# Design review: a nanobody against a betaproteobacterial killer protein

Target sequence: MVKTFRHKGLQKFFESGSLAGVQPHHAARLRMQLAALDTAQEIEDMSIPGFRLHPLKGREKGRWSIWVNGSWRLTFEFRDGDAYVLDYEDYH

Starting nanobody (VHH): QVQLQESGGGLVQPGGSLRLSCAASGRLEGVLWGSWFRQAPGKEREFVATARISTGKTFYADSVQGRFTVSRDNAKNTVYLQMNSLKPEDTAVYYCAISKQIAPDRYKYYWGQGTQVTVSS

Predicted structure:
Amino acid sequence: MVKTFRHKGLQKFFESGSLAGVQPHHAARLRMQLAALDTAQEIEDMSIPGFRLHPLKGREKGRWSIWVNGSWRLTFEFRDGDAYVLDYEDYH
Amino acid sequence: QVQLQESGGGLVQPGGSLRLSCAASGRLEGVLWGSWFRQAPGKEREFVATARISTGKTFYADSVQGRFTVSRDNAKNTVYLQMNSLKPEDTAVYYCAISKQIAPDRYKYYWGQGTQVTVSS
Repeated sequence: MVKTFRHKGLQKFFESGSLAGVQPHHAARLRMQLAALDTAQEIEDMSIPGFRLHPLKGREKGRWSIWVNGSWRLTFEFRDGDAYVLDYEDYH
Repeated sequence: QVQLQESGGGLVQPGGSLRLSCAASGRLEGVLWGSWFRQAPGKEREFVATARISTGKTFYADSVQGRFTVSRDNAKNTVYLQMNSLKPEDTAVYYCAISKQIAPDRYKYYWGQGTQVTVSS
């Protein structure tokens, strides 16, 4: 289950569907990615083709990344079937 | 190595139906998801539907929800896409893709060559 957010706009999008804090053309992609993450029981459930699931290193060790579009990423910690500290970042 | 072969594409009138098949062969240990993507001329490749091989759990793009059904037959190593109520905007090359776990935190993705679907009156 999705539990906590670093990104407030993403949190509002997840909780209410508000587009105020996310790129509007990402909405359909984010909705599917968040639905997958909210129902994931193991990290492999996020390995859908096109998501480019991979672990982060260095200062972000312990976090995972999936690709949204362009330079945008959705990042999170995942443990015991729950996702924490979700962020939505432009990695250009 | 994994090879994917799509079949079942063709020309169909609006409102019609098609069933696509994706047969997988090669080293299939660790396959996780079987997915469908499509690419129309001049557009980026977009997600259509996916099925979790072990459980049959599915996700769909909003544009196909309620019209398309993804499924799998694990005995035949095949993923299907049943497409109903087809519209001209569904015209695209449809690609099968799979994800495979190759190490505890490492995944590899394989793509088919694609099959053409054309919806035209």

The site on the killer protein runs from a helical stretch (R31, M32, A35, A36, T39) through an acidic patch (E42, E44, D45) to a loop spanning S47 to P55, with W64 and N69 on strands. All structures and binding effects in this review are inferred by computation, and none has been observed experimentally.

Numbering is sequential along each chain, with no antibody scheme applied. Mutations are always in the binder, and each variant is built on, and compared with, the running best.

1. If the binder is given S35->V, it is predicted to bind the target far worse. S35, in CDR1, rests against the target's P49, and valine does too. The contacts do not explain the drop, though a branched side chain may be too bulky here. The starting design remains the running best.

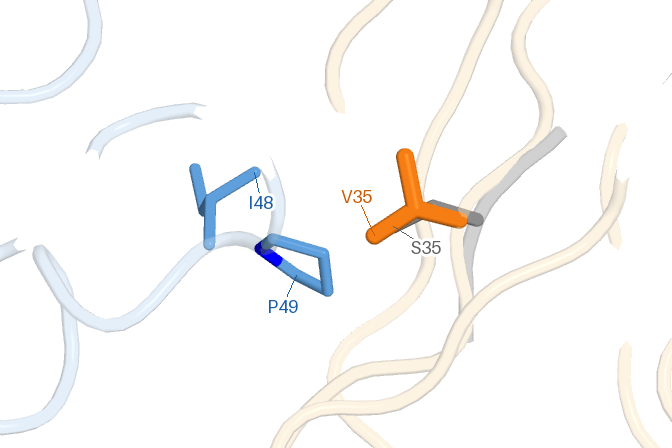
S35->V near target I48 and P49, with the old side chain gray, the new one orange and target residues blue. In every panel, a dashed line is a polar contact in that particular model; the text goes by what most predictions agree on, which may be fewer bonds.

2. A quick pass on W33->H with Y109->W suggests little change in predicted binding. In CDR1, W33 hydrogen-bonds to the backbone of target E44 and lies against D45 and I48. Histidine keeps these contacts, adds a bond to the D45 backbone and reaches S47. In CDR3, W109 covers target P49 as tyrosine did and also touches target R52. The extra contacts bring no net gain, and the pair is not kept.

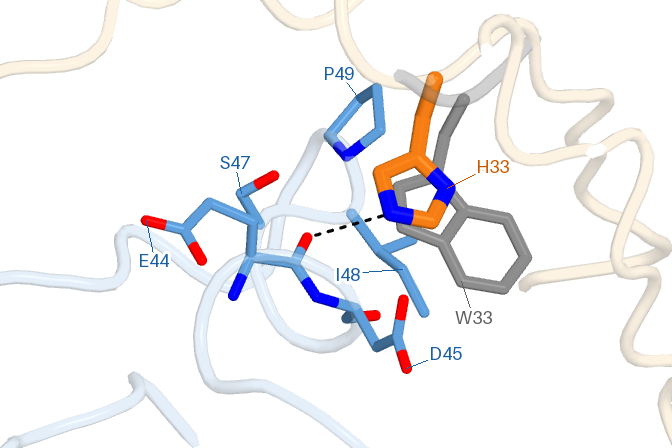
W33->H beside target E44, D45, S47 and I48.

3. For W33->H alone, the prediction is that binding improves. The smaller, more polar ring again bonds to the backbone of both target E44 and D45, which plausibly suits this stretch better than tryptophan does. Nearby, binder K57 gains a salt bridge to D45, binder F47 reaches I48, and binder R52 meets target E44. In exchange, K57 loses one bond to T39, and binder Q101 and Y107 lose contacts with E44. This becomes the running best, and it implies that Y109->W cancels the benefit in variant 2.

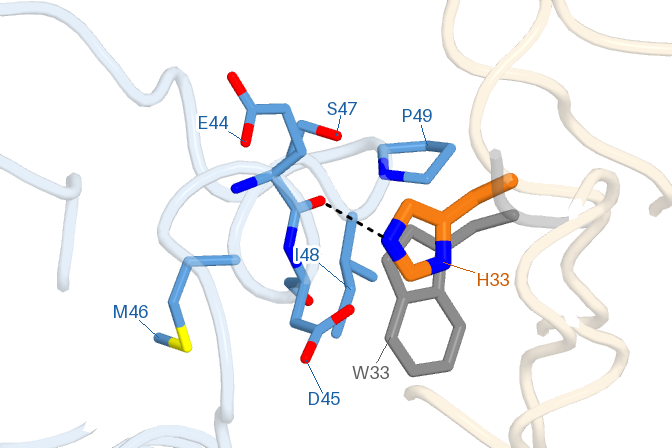
W33->H along the target segment from E44 to P49.

4. Model output for F59->L with S99->R points to severely impaired binding. In the running best, F59 in CDR2 covers target M32, A35 and A36, while S99 in CDR3 bonds to the S47 backbone beside P49. The variant yields no reliable complex, so there are no new contacts to read, and this result alone cannot separate the mutations.

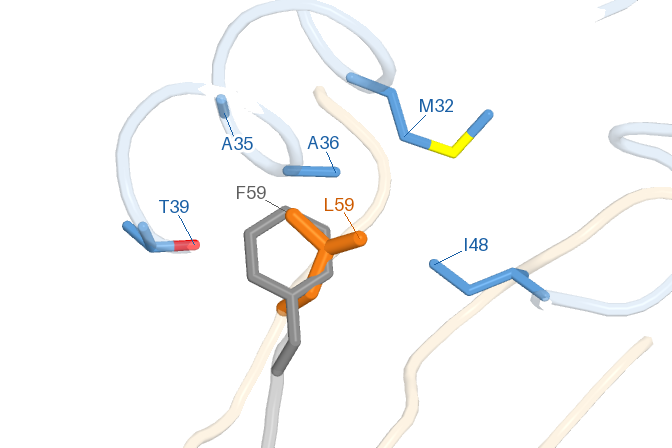
F59->L facing target M32, A35 and A36.

5. The combined S99->A and D105->E change is predicted to be about neutral. Alanine stays against target P49 but cannot bond to the S47 backbone. Glutamate at CDR3 position 105 touches target P55 and W64, as aspartate does, and binder Y107 gains a hydrogen bond to target E44. The serine hydroxyl looks dispensable, at least in this pairing. Neither mutation is kept.

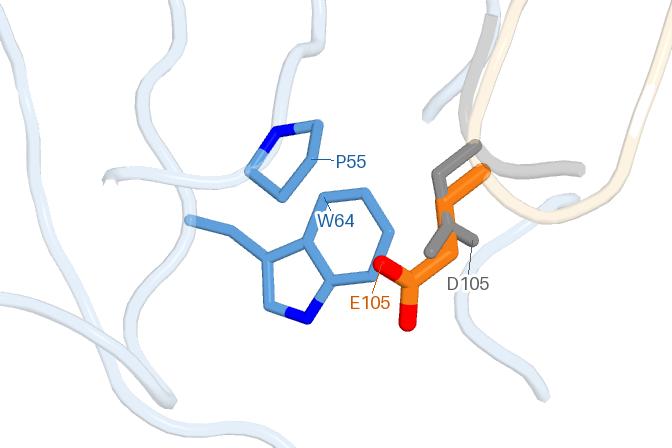
D105->E beside target P55 and W64.

6. Given S35->T, the binder is predicted to bind worse. Threonine still meets target P49, but the binder's framework W111 loses its contact with that proline. Since threonine retains a hydroxyl, its extra methyl group is the probable problem, crowding the residues gathered around P49.

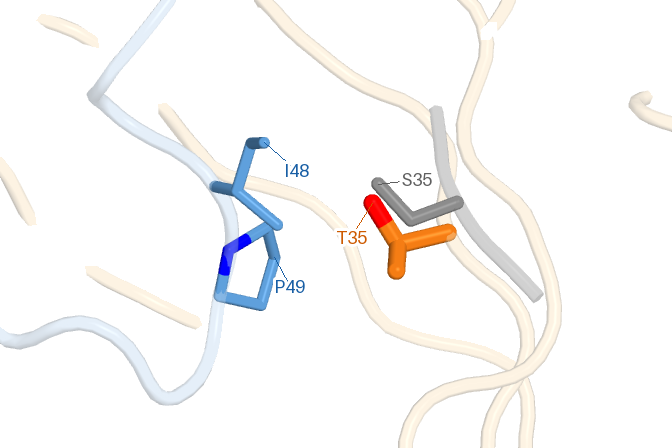
S35->T near target I48 and P49.

7. On its own, F59->L seems binding-neutral in the prediction. Leucine covers the same target residues, M32, A35 and A36, and binder K57 adds contact with T39. This greasy helix face apparently accepts an aliphatic side chain as readily as a ring, which makes S99->R the likelier culprit in variant 4. The running best keeps F59.

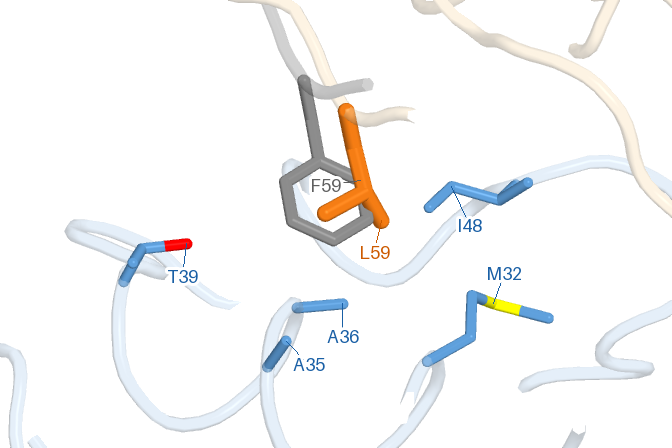
F59->L against target M32, A35 and A36.

8. With S35->N, predicted binding worsens sharply. Asparagine remains against target P49, but binder H33 loses both backbone bonds to E44 and D45 and bonds to S47 instead. Valine, threonine and asparagine differ in polarity yet are all larger than serine, so limited room is the simplest explanation for all three.

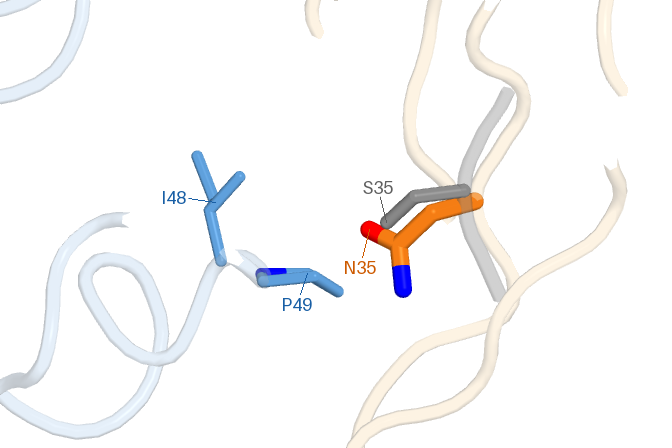
S35->N near target I48 and P49.

9. Model output for Y109->I shows greatly impaired predicted binding. In the running best, Y109 lies across target P49 and R52 and hydrogen-bonds to the L53 backbone. Isoleucine retains only P49, while binder L32 loses target E44 and binder W111 loses P49. A short, branched side chain probably cannot span this loop as an aromatic ring does.

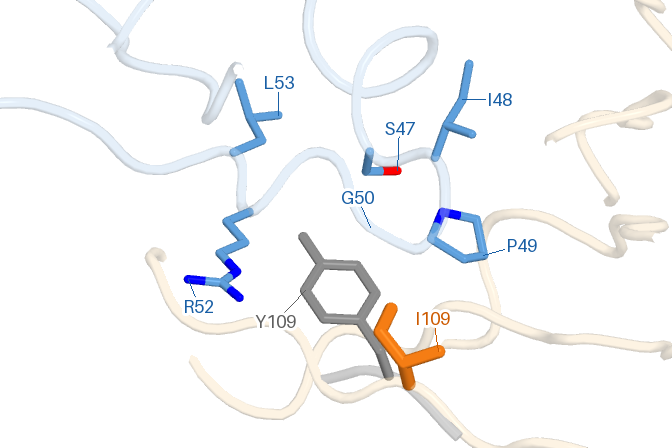
Y109->I by target P49, R52 and L53.

10. The D105->K change is computed to be roughly neutral. Lysine touches target P55 and W64 just as aspartate does, and binder Y107 picks up a bond to target E44. Reversing the charge matters little, which suggests that position 105 makes no important electrostatic contribution. The running best stands.

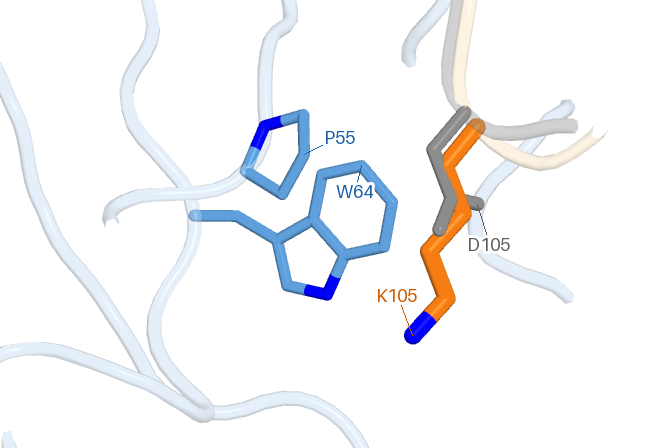
D105->K beside target P55 and W64.

11. If the binder carries S99->L, it is expected to bind far worse. Serine fits against target S47 and P49, whereas leucine gives no dependable model of the complex. With alanine tolerated in variant 5 and arginine implicated in variant 4, the likely constraint is size more than the lost hydrogen bond.

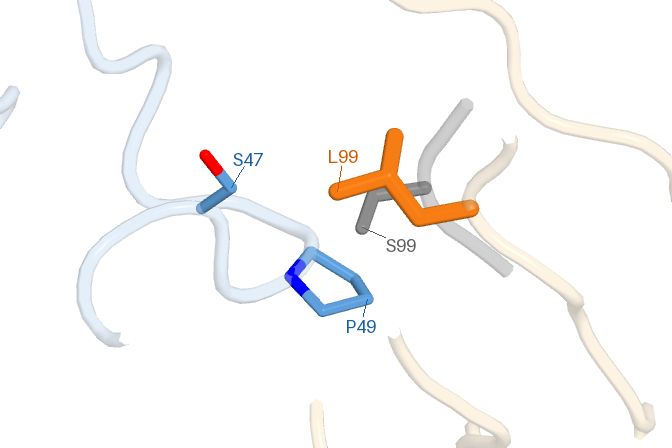
S99->L near target S47 and P49.

12. Together, L32->F and Y107->R seem to hurt predicted binding. In CDR1, phenylalanine keeps leucine's contact with target E44 and adds S47. In CDR3, Y107 rests on target S47 and L53; arginine keeps L53, hydrogen-bonds to S47 and forms a salt bridge with E44. These apparently favorable contacts do not account for the decline, and neither mutation can be singled out.

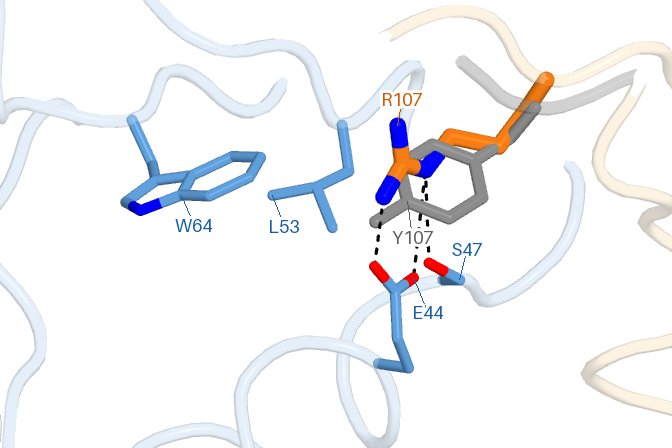
Y107->R among target E44, S47, L53 and W64.

13. For D105->G with Y107->N, predicted binding holds. Glycine gives up aspartate's contact with target P55 and W64, only grazing L53 to P55, and asparagine scarcely reaches S47 and L53. Binder L32 gains contact with S47. Shrinking both side chains has no net cost, so this part of CDR3 may be peripheral. The pair is not kept.

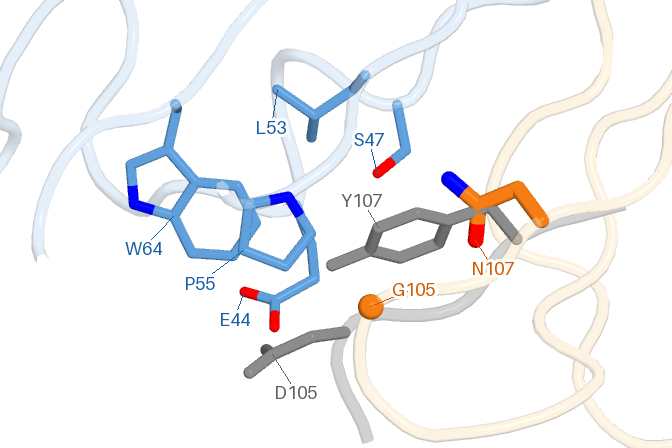
Y107->N and D105->G near target S47, L53, P55 and W64.

14. Model output for F59->K indicates weaker binding. Lysine keeps target A36 and bonds to T39 but leaves M32 and A35. Binder K57 loses its salt bridge to D45, and binder D105 comes close to the like-charged target E44. New bonds, from binder E44 to target N69 and binder Y107 to target E44, evidently fail to compensate. Given leucine's result, nonpolar cover of the helix is probably what position 59 supplies.

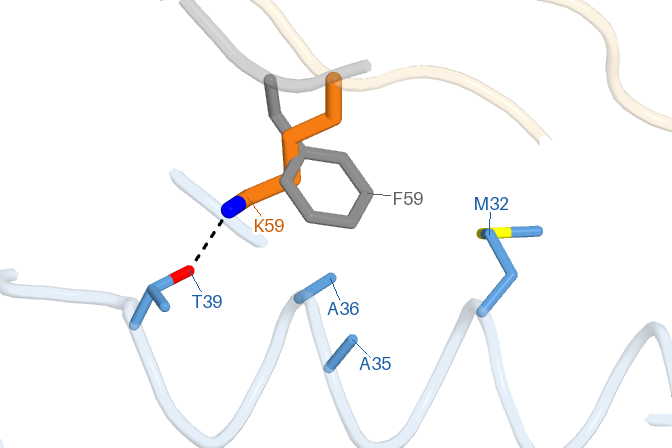
F59->K beside target M32, A35, A36 and T39.

15. Pairing D105->K with Y107->I is predicted to hurt binding. Lysine now touches target P55 but not W64, and isoleucine only brushes S47 and L53. D105->K alone is neutral, so suspicion falls on I107 or the combination. Lost contact is an incomplete explanation, because N107 loses as much in variant 13 without a net penalty.

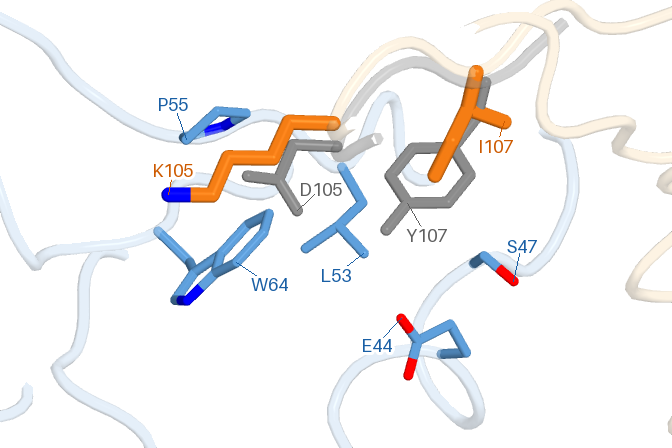
Y107->I and D105->K near target S47, L53, P55 and W64.

16. With R52->T, the binder is expected to bind worse. The binder's R52, in CDR2, forms salt bridges with target E42 and D45 and leans on E44. Threonine is short and uncharged, and hardly reaches D45. A new bond from binder S99 to target S47 seems a poor substitute for a positive charge on the acidic patch.

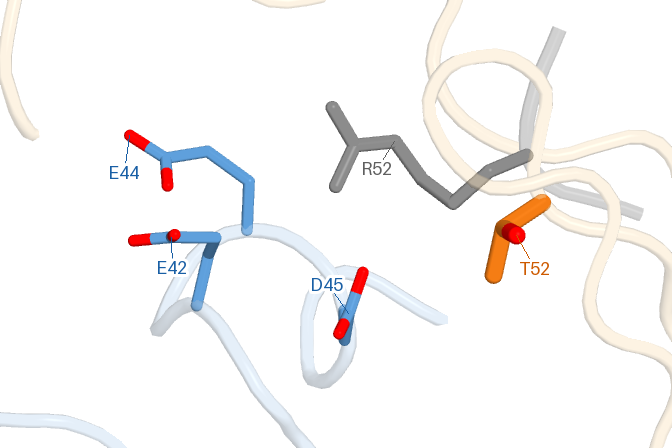
R52->T facing target E42, E44 and D45.

17. H33->W with Q101->L seems to hurt binding in the prediction. Restoring tryptophan removes the bond to the target's D45 backbone, along with the K57 salt bridge and the F47 and R52 contacts that the binder gains in variant 3. Position 101, in CDR3, only skims target E44 as either glutamine or leucine. The reversion is the likely cause, though a contribution from L101 is not excluded.

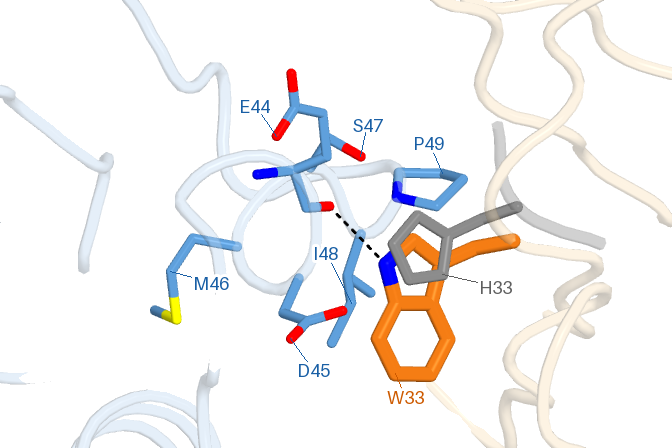
H33->W along the target segment from E44 to P49.

18. For S35->N with Y109->L, predicted binding worsens drastically. Both original residues touch target P49, with Y109 extending to R52 and L53, and the variant has no trustworthy bound arrangement. S35->N is already very damaging alone, so leucine's own effect is unknown.

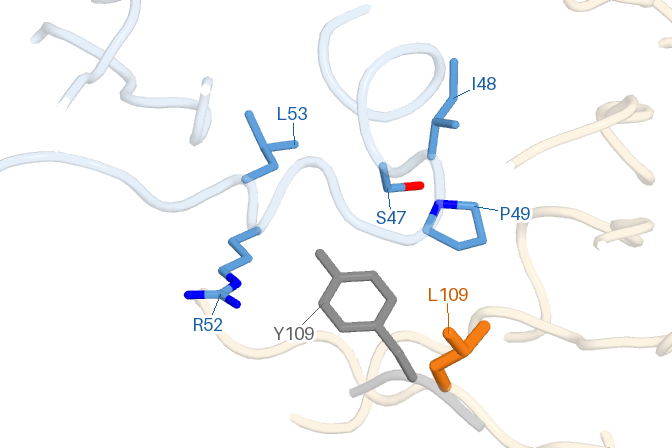
Y109->L by target P49, R52 and L53.

19. Model output for L32->N with D105->G shows improved binding. Asparagine trades leucine's nonpolar contact with the charged target E44 for a hydrogen bond to S47, plausibly a better match for this polar surface. Glycine largely withdraws from target P55 and W64. Neither mutation is tested alone, so the gain belongs to the pair, which becomes the running best.

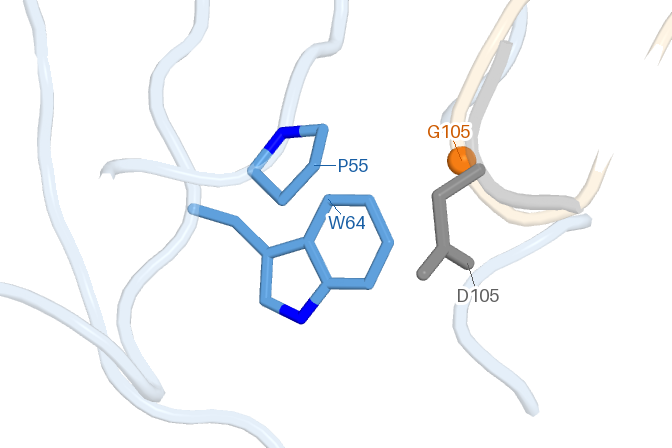
D105->G beside target P55 and W64.

Variant 19 is the best design overall. It carries L32->N, W33->H and D105->G, has a confidently modelled interface, and is predicted to bind far better than the starting nanobody.

Final sequence: QVQLQESGGGLVQPGGSLRLSCAASGRLEGVNHGSWFRQAPGKEREFVATARISTGKTFYADSVQGRFTVSRDNAKNTVYLQMNSLKPEDTAVYYCAISKQIAPGRYKYYWGQGTQVTVSS

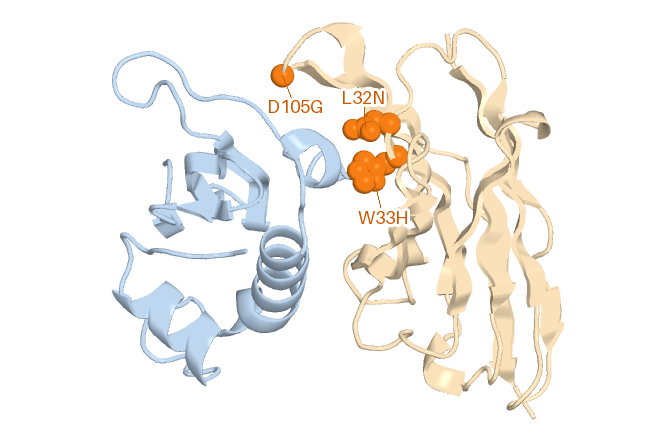
The whole final complex, with the target pale blue, the binder pale orange and side chains that differ from the start as orange spheres.

The predictions favor a close fit around the target's P49, which is surrounded by binder S35, F37, A97, S99, Y109 and W111. Keep serine at 35, serine or possibly alanine at 99, and an aromatic residue at 109, preferably tyrosine. Larger side chains at 35 or 99, and isoleucine at 109, accompany the steepest predicted losses.

Along target E42 to S47, the models favor polar partners: binder H33 for the backbone of E44 and D45, and a long, positive side chain at 52 for E42 and D45, supported by K57. Binder N32, bonded to S47, is favored in combination with G105. Over target M32, A35 and A36, position 59 needs a hydrophobic residue, with phenylalanine or leucine preferred to lysine.

Binder position 105 appears permissive. Position 107 is less clear, so keep tyrosine by default and treat arginine and isoleucine with caution. Avoid choosing mutations merely for added contacts, since even a new salt bridge can come with weaker predicted binding.